Target, the phosphopantetheine-binding protein from Halobacteria: MAESVSDTIQNIIATVTRVDTDEFDGDTHFQDDLDVASLQIVEIAELTIQEVDGVVEIPDDDLVELETVADFTAYVEERAEPKAAN

Starting antibody Fv, numbered sequentially along each chain: VH: QVQLLESGGKLVKPGGSLRLSCAASGFTFDEYGMIWIRQAPGKGLEWISYIGAGGKRTIYADSLMGRFTISRDNAKNSLYLQMNSLRTEDTAVYYCARDFDFRGPLSGDDGEYGHWGQGTLVTVSS VL: DIVMTQSPLSLPVTPGEPASISCRSSQSLQLSDNLQYLEWYLQKPGQSPQLLIYLASNRLSGVPDRFSGSGSGTDFTLKISRVEAEDAGVYYCMQSIKLPLTFGGGTKVEIK

Predicted starting complex, target first:
Amino acid sequence: MAESVSDTIQNIIATVTRVDTDEFDGDTHFQDDLDVASLQIVEIAELTIQEVDGVVEIPDDDLVELETVADFTAYVEERAEPKAAN
Amino acid sequence: QVQLLESGGKLVKPGGSLRLSCAASGFTFDEYGMIWIRQAPGKGLEWISYIGAGGKRTIYADSLMGRFTISRDNAKNSLYLQMNSLRTEDTAVYYCARDFDFRGPLSGDDGEYGHWGQGTLVTVSS
Amino acid sequence: DIVMTQSPLSLPVTPGEPASISCRSSQSLQLSDNLQYLEWYLQKPGQSPQLLIYLASNRLSGVPDRFSGSGSGTDFTLKISRVEAEDAGVYYCMQSIKLPLTFGGGTKVEIK
Repeated sequence: MAESVSDTIQNIIATVTRVDTDEFDGDTHFQDDLDVASLQIVEIAELTIQEVDGVVEIPDDDLVELETVADFTAYVEERAEPKAAN
Repeated sequence: QVQLLESGGKLVKPGGSLRLSCAASGFTFDEYGMIWIRQAPGKGLEWISYIGAGGKRTIYADSLMGRFTISRDNAKNSLYLQMNSLRTEDTAVYYCARDFDFRGPLSGDDGEYGHWGQGTLVTVSS
Repeated sequence: DIVMTQSPLSLPVTPGEPASISCRSSQSLQLSDNLQYLEWYLQKPGQSPQLLIYLASNRLSGVPDRFSGSGSGTDFTLKISRVEAEDAGVYYCMQSIKLPLTFGGGTKVEIK
């Protein structure tokens, strides 16, 4: 079982986009490389909010600026709560 | 409400070609990936192809051996399956379906996830 | 590919009695998001398959509450608490975690 925030995000992306986790990396673009629509990007964000502690919202204005897997992952990691106490 | 209508199924001879269409309505077609699934008479279900929302990514079941091509025309809300080099084992009802939106029923969306068309029968026989 | 195995293949049932259908997968259908990527469909005679349960346990809107899904990992169950005549048909489980999407072999529920 993957435990990291990054692993959780990768699994969510893979499931929504139908791309295996070994078929993309941080440089991968959601629209140009994964062929996803805006609704799918919103779906990734909503699942991430559900599954990652400390991430309570991803405003649409922020979301439209997250073009790559690395952009999204870094945004989430900056806001995620540590698994250790505090 | 989501509607998907397959058409184009008919009797063809082995080695022939056929193009199936799927007309979509009741949802924003270009926001979803689409899939084809088939069911041979009296048999179970087999996924055969996927196409991404923008029509850029396509994925096929290995069993098709490169004989089928999925495509879409988002301006016409239409999905297509071009079938070449048809074989008797391709005889089946072909369904189109919207790919899964894991957010849909959980988020209170329109409740139409998991909706398949009524299917179109392709018979490959000499 | 993930192999989906259903049992039983045929399930005759008396109206008003419960029914239980098992589905097992060759790999876990749970990811680190803790969701179970397993769906149940009913195909009534002459119809296309209709979704009943998504993500193992969630009933699609409009599906009667006599249908319930449970399970995790590789072992899943669909239960019908009191079978009605309209429940007859072939039930399929499907994994939605990865392509190729794969289905169980089906369970034919017949009303005696």

Every structure and binding effect described here was computed, not measured.

## Variant 1

VH Gly55His/VL Ser96Trp was predicted to be a strongly affinity-reducing change. In the starting design, the backbones of VH Gly55 and VL Ser96 hydrogen-bonded to target Asp35 and Arg18, respectively. The variant could not be placed reliably, perhaps because a bulky ring crowded one of these close approaches. The starting design remained the template.

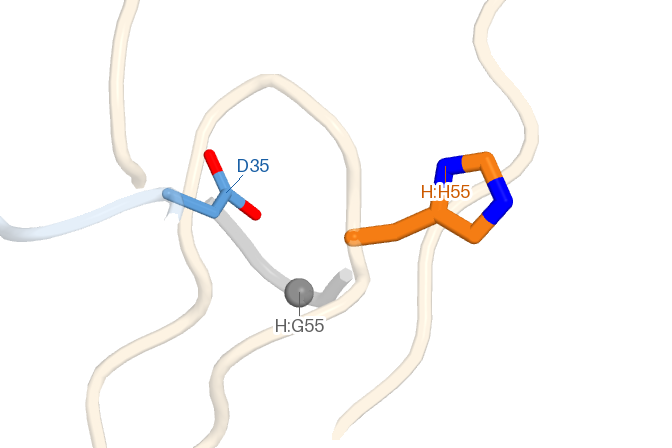
VH Gly55His beside target Asp35, with the old side chain gray, the new one orange and the target blue. Dashes in these pictures mark polar contacts in a single prediction; a bond that most other predictions lack is treated as absent in the text.

## Variant 2

With VH Gly54Asn/VL Ser32Phe, predicted binding improved over the template. VH Asn54 kept the backbone hydrogen bond to target Asp35 and added one through its amide. VL Phe32 traded serine's hydrogen bond to target Asn11 for packing against target Ile12 and Glu51. Either mutation could explain the gain, and both entered the template.

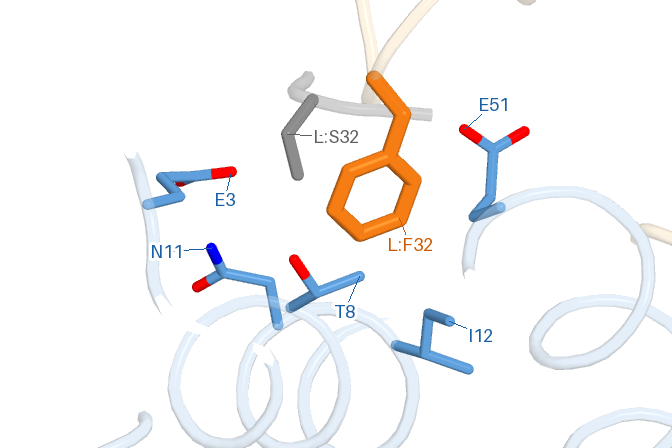
VL Ser32Phe near target Asn11, Ile12 and Glu51, with the old binder overlaid on the new pose.

## Variant 3

Under VH Asp99Leu/VL Leu99Phe, computed affinity fell sharply. Both original residues met target Arg18, the aspartate through a salt bridge and the leucine through packing. No dependable complex emerged, possibly because the arginine lost its countercharge or was crowded by the ring.

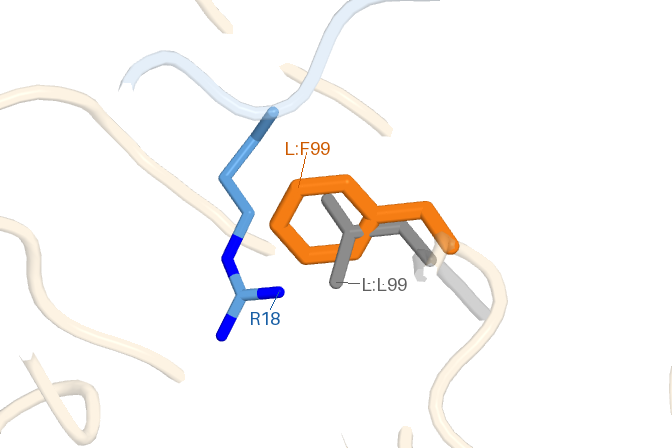
VL Leu99Phe beside target Arg18, overlaid on the template's pose.

## Variant 4

VH Asn54Ser/VL Phe32Ser was modelled as a much worse binder. It removed the amide bonded to target Asp35 and the ring lying against target Ile12 and Glu51, leaving the binding mode uncertain. This suggested that at least one of these side chains mattered.

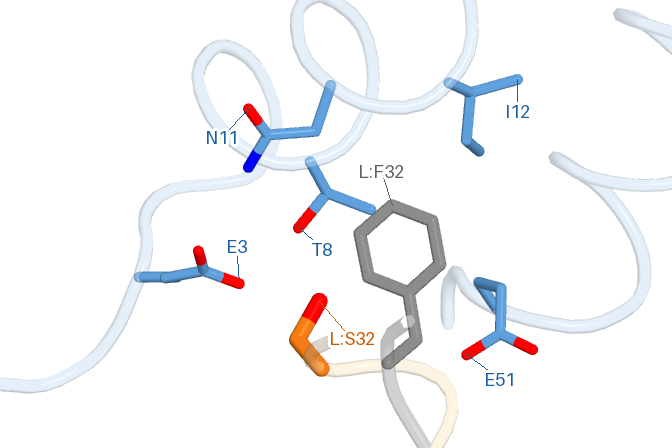
VL Phe32Ser near target Asn11, Ile12 and Glu51, overlaid on the template's pose.

## Variant 5

With VH Asp99Ser/VL Leu31Met, binding was expected to be far poorer. VL Leu31 had rested against target Thr15, and serine could not replace the charge that VH Asp99 offered target Arg18. As in variant 3, no reliable complex formed in the model, which cast suspicion on the missing salt bridge.

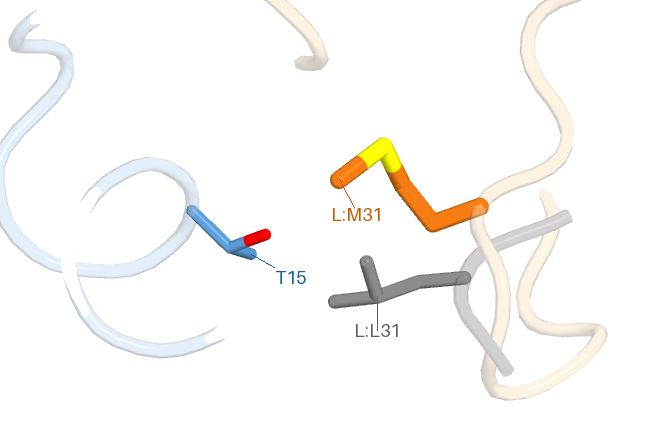
VL Leu31Met beside target Thr15.

## Variant 6

For VH Asn54Ser/VL Leu31Met, the computed verdict was unfavorable. VH Ser54 preserved the hydrogen bonding to target Asp35, but VL Met31 only grazed target Thr15, and packing against target Leu39 and Glu46 diminished elsewhere. The milder loss suggested that VL Phe32Ser and VH Asp99Ser had contributed to the steeper ones in variants 4 and 5.

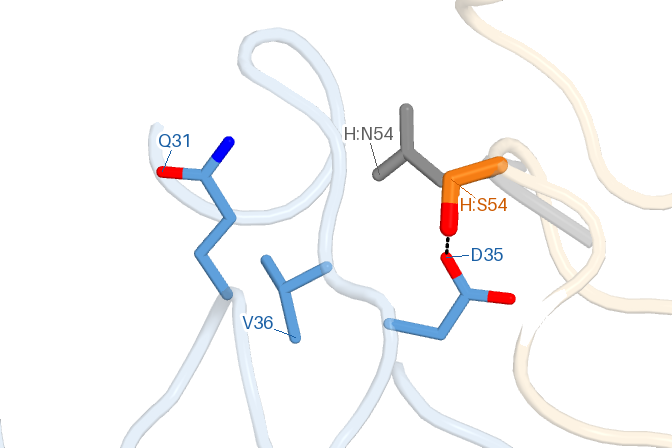
VH Asn54Ser near target Gln31, Asp35 and Val36.

## Variant 7

VH Glu31Arg/Phe100Val was predicted to reduce affinity. VH Glu31 had hydrogen-bonded to the backbone of target Ser38 and Leu39, whereas arginine hardly reached them. These residues begin a helix, where exposed backbone amides generally favor a carboxylate. VH position 100 made only glancing contact before and after, though it may have supported its loop.

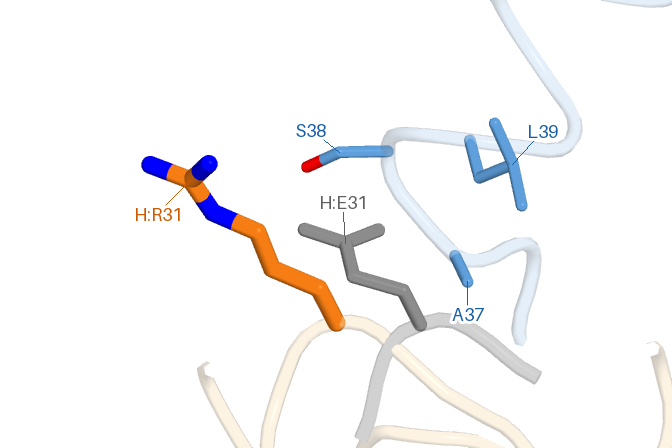
VH Glu31Arg near target Ala37, Ser38 and Leu39.

## Variant 8

With VH Asp101Tyr/Leu106Ser, predicted binding deteriorated greatly. The mutations removed both an acid close to the like-charged target Glu43 and a leucine packed against target Glu46 and Gln50. Lost packing or tyrosine's bulk may have outweighed any electrostatic relief, but the modelled complex was too uncertain to tell.

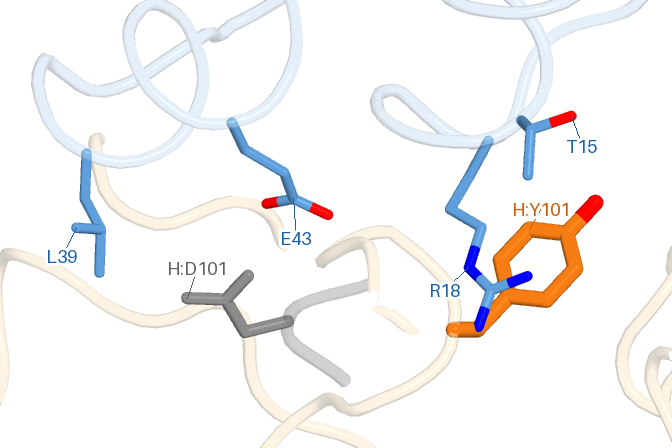
VH Asp101Tyr near target Arg18, Leu39 and Glu43, overlaid on the template's pose.

## Variant 9

Under VH Gly52Ser/VL Leu101Tyr, computed affinity dropped steeply. The original residues only brushed target Asp35 and Arg18, respectively, so lost contacts did not explain why the variant lacked a settled placement. There may have been too little room for larger side chains.

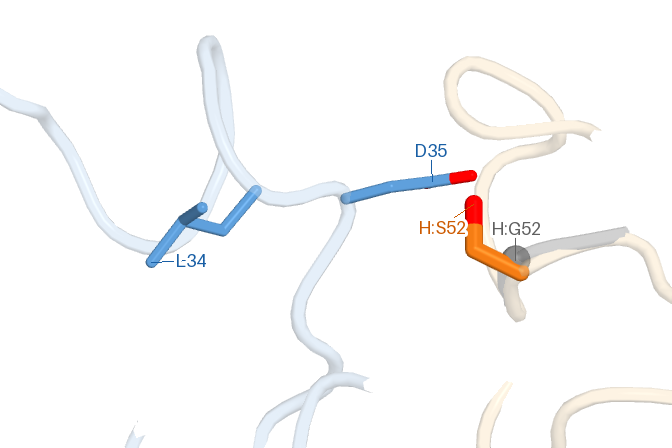
VH Gly52Ser near target Leu34 and Asp35, overlaid on the template's pose.

## Variant 10

VH Asp99Arg/Asp101Asn was predicted to be a far weaker binder. VH Asn101 removed the like charge near target Glu43, but VH Arg99 turned the partner of target Arg18 positive, and no trustworthy complex resulted. Leucine, serine and arginine at VH position 99 had now all accompanied large losses, implicating the carboxylate without isolating it.

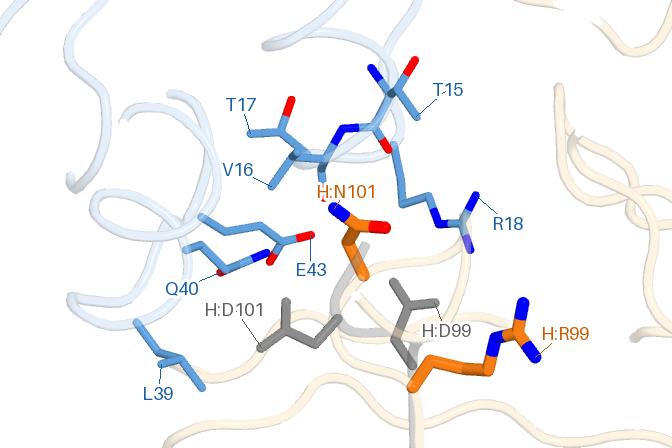
VH Asp99Arg/Asp101Asn near target Arg18 and Glu43, overlaid on the template's pose.

## Variant 11

With VH Ala53Leu/Asn54Asp, binding was expected to be much poorer. VH Leu53 extended its packing from target Ala37 to Leu39 and Gln40, but VH Asp54 lost the hydrogen bonds to target Asp35, plausibly through repulsion between the acids. VH Glu31 also lost its bonds to the target backbone. A new salt bridge from VH Arg103 to target Glu43 did not compensate.

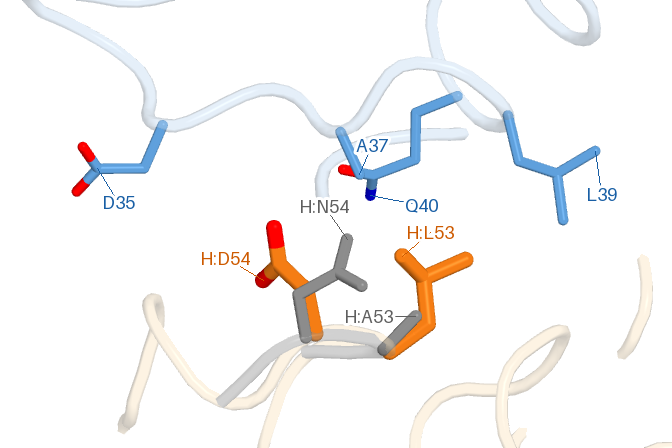
VH Ala53Leu/Asn54Asp near target Asp35, Ala37, Leu39 and Gln40, with the old binder overlaid on the new pose.

## Variant 12

For VH Gly55Ser/Arg57Leu, the predicted verdict was unfavorable. Both positions kept their backbone bonds to target Asp35, but leucine could not reproduce arginine's hydrogen bond to the backbone of target Thr17. VH Glu31 again lost its hydrogen bonds. These losses apparently outweighed gains elsewhere, including a salt bridge from VL Lys98 to target Asp20.

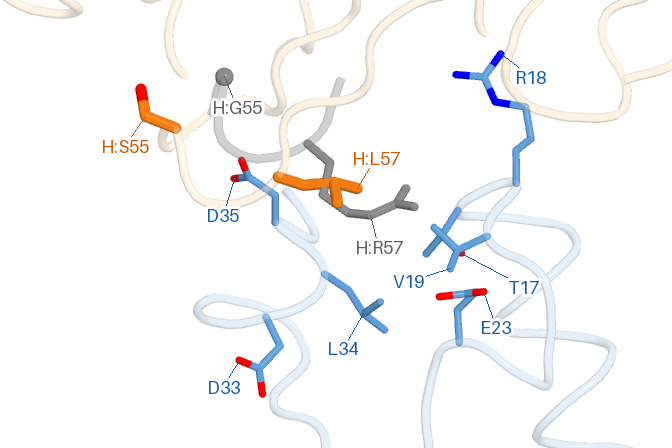
VH Gly55Ser/Arg57Leu near target Thr17, Leu34 and Asp35.

## Variant 13

VH Lys56Asn/VL Leu99Tyr was computed to be roughly affinity-neutral. VH Asn56 exchanged a salt bridge with target Asp32 for a hydrogen bond to the backbone of target Gln31. VL Tyr99 added a hydrogen bond to target Arg18, while VH Tyr50 and Phe102 stopped packing against it. Gains and losses seemed to cancel, and the template stayed unchanged.

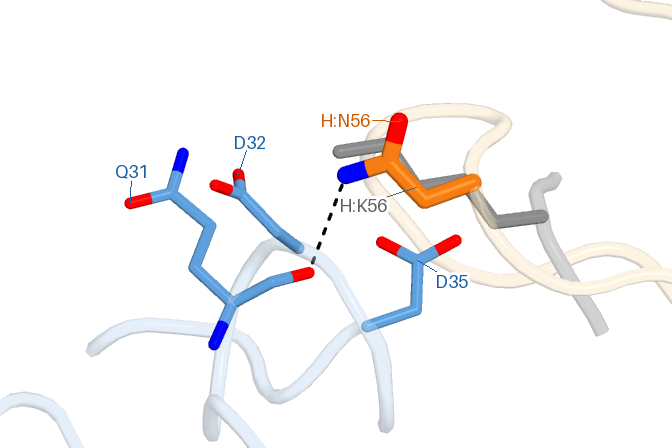
VH Lys56Asn near target Gln31, Asp32 and Asp35.

## Variant 14

With VH Tyr50Asp/Phe102Leu, modelled binding deteriorated severely. VH Phe102 had lain across target Thr15, Val16, Arg18 and Glu43, whereas leucine held no lasting contact. VH Asp50, despite its complementary charge, scarcely touched target Arg18, against which tyrosine had packed. VH Glu31 also lost its hold. Broad aromatic surfaces appeared to suit this patch.

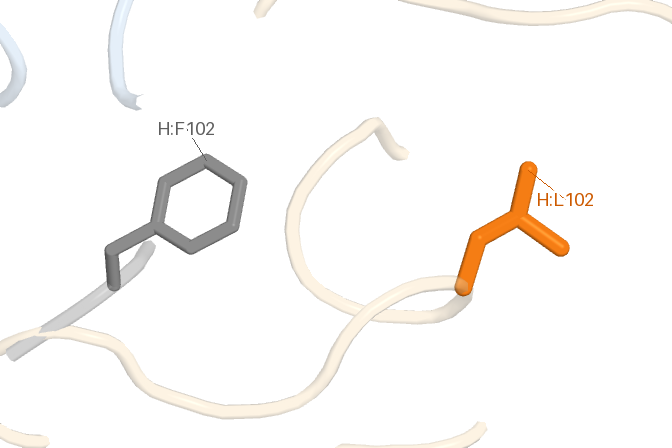
VH Phe102Leu, with the old binder overlaid on the new pose and no target residue close enough to draw.

## Variant 15

Under VH Tyr50Arg/Arg103Ser, predicted affinity hardly moved. VH Arg50 still packed against target Arg18 despite their like charges. VH Ser103 gave up a salt bridge with target Glu46 and hydrogen-bonded to target Glu43. New hydrogen bonds from CDR-H2 around target Asp35 may have offset the costs. Neither mutation was kept.

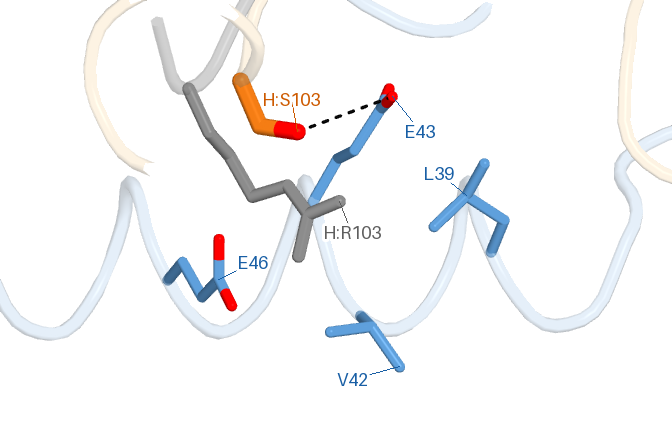
VH Arg103Ser near target Glu43 and Glu46.

## Variant 16

VH Ser107Arg/VL Asp33Ile was predicted to be a better binder. VH Ser107 had made no consistent contact, whereas arginine formed a salt bridge with target Glu46. VL Ile33 replaced an acid at the edge of target Glu51, bonded to that glutamate through its own backbone and packed against target Gln50. Both mutations plausibly suited this acidic helix, and both were kept.

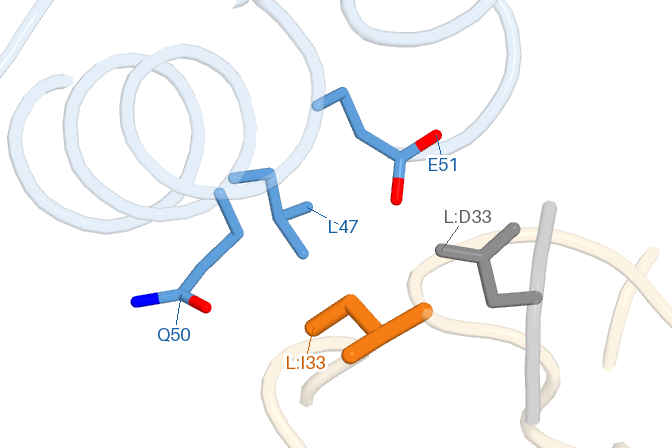
VL Asp33Ile near target Leu47, Gln50 and Glu51, with the old binder overlaid on the new pose.

## What the predictions favored

Variant 16 was the best design, carrying VH Gly54Asn/Ser107Arg and VL Ser32Phe/Asp33Ile. It was predicted to bind far better than the starting design, with moderate confidence in its interface.

Final sequence: VH: QVQLLESGGKLVKPGGSLRLSCAASGFTFDEYGMIWIRQAPGKGLEWISYIGANGKRTIYADSLMGRFTISRDNAKNSLYLQMNSLRTEDTAVYYCARDFDFRGPLRGDDGEYGHWGQGTLVTVSS VL: DIVMTQSPLSLPVTPGEPASISCRSSQSLQLFINLQYLEWYLQKPGQSPQLLIYLASNRLSGVPDRFSGSGSGTDFTLKISRVEAEDAGVYYCMQSIKLPLTFGGGTKVEIK

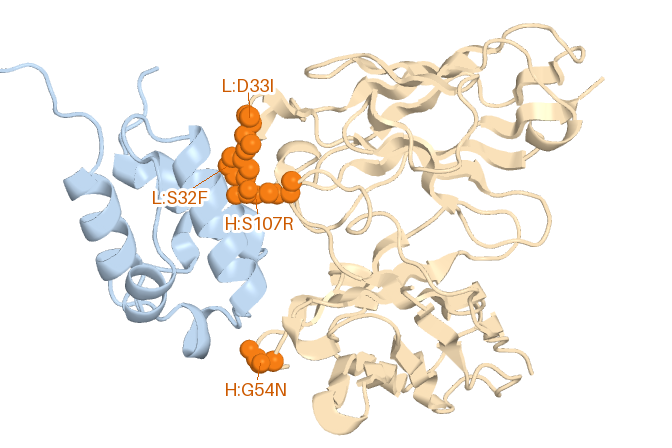
The final complex, with the target pale blue, the binder pale orange and the mutated side chains as orange spheres.

Because mutations came in pairs, single-position preferences remained inferences. Around target Arg18, the predictions favored an acid at VH 99, an aromatic ring at VH 102 and a side chain large enough to pack at VH 50. Target Asp35 was best served by the CDR-H2 backbone and a neutral hydrogen-bond donor at VH 54, with VH Arg57 alongside. The helix start at target Ser38 and Leu39 suited VH Glu31. Toward that helix's acidic far end, the predictions favored a positive charge at VH 107 and hydrophobic side chains at VL 32, VL 33 and VH 106.

They disfavored replacing VH Asp99, placing an acid at VH 50 or 54, and adding bulk at VH 52, VH 55, VL 96 or VL 101, close to target Asp35 and Arg18.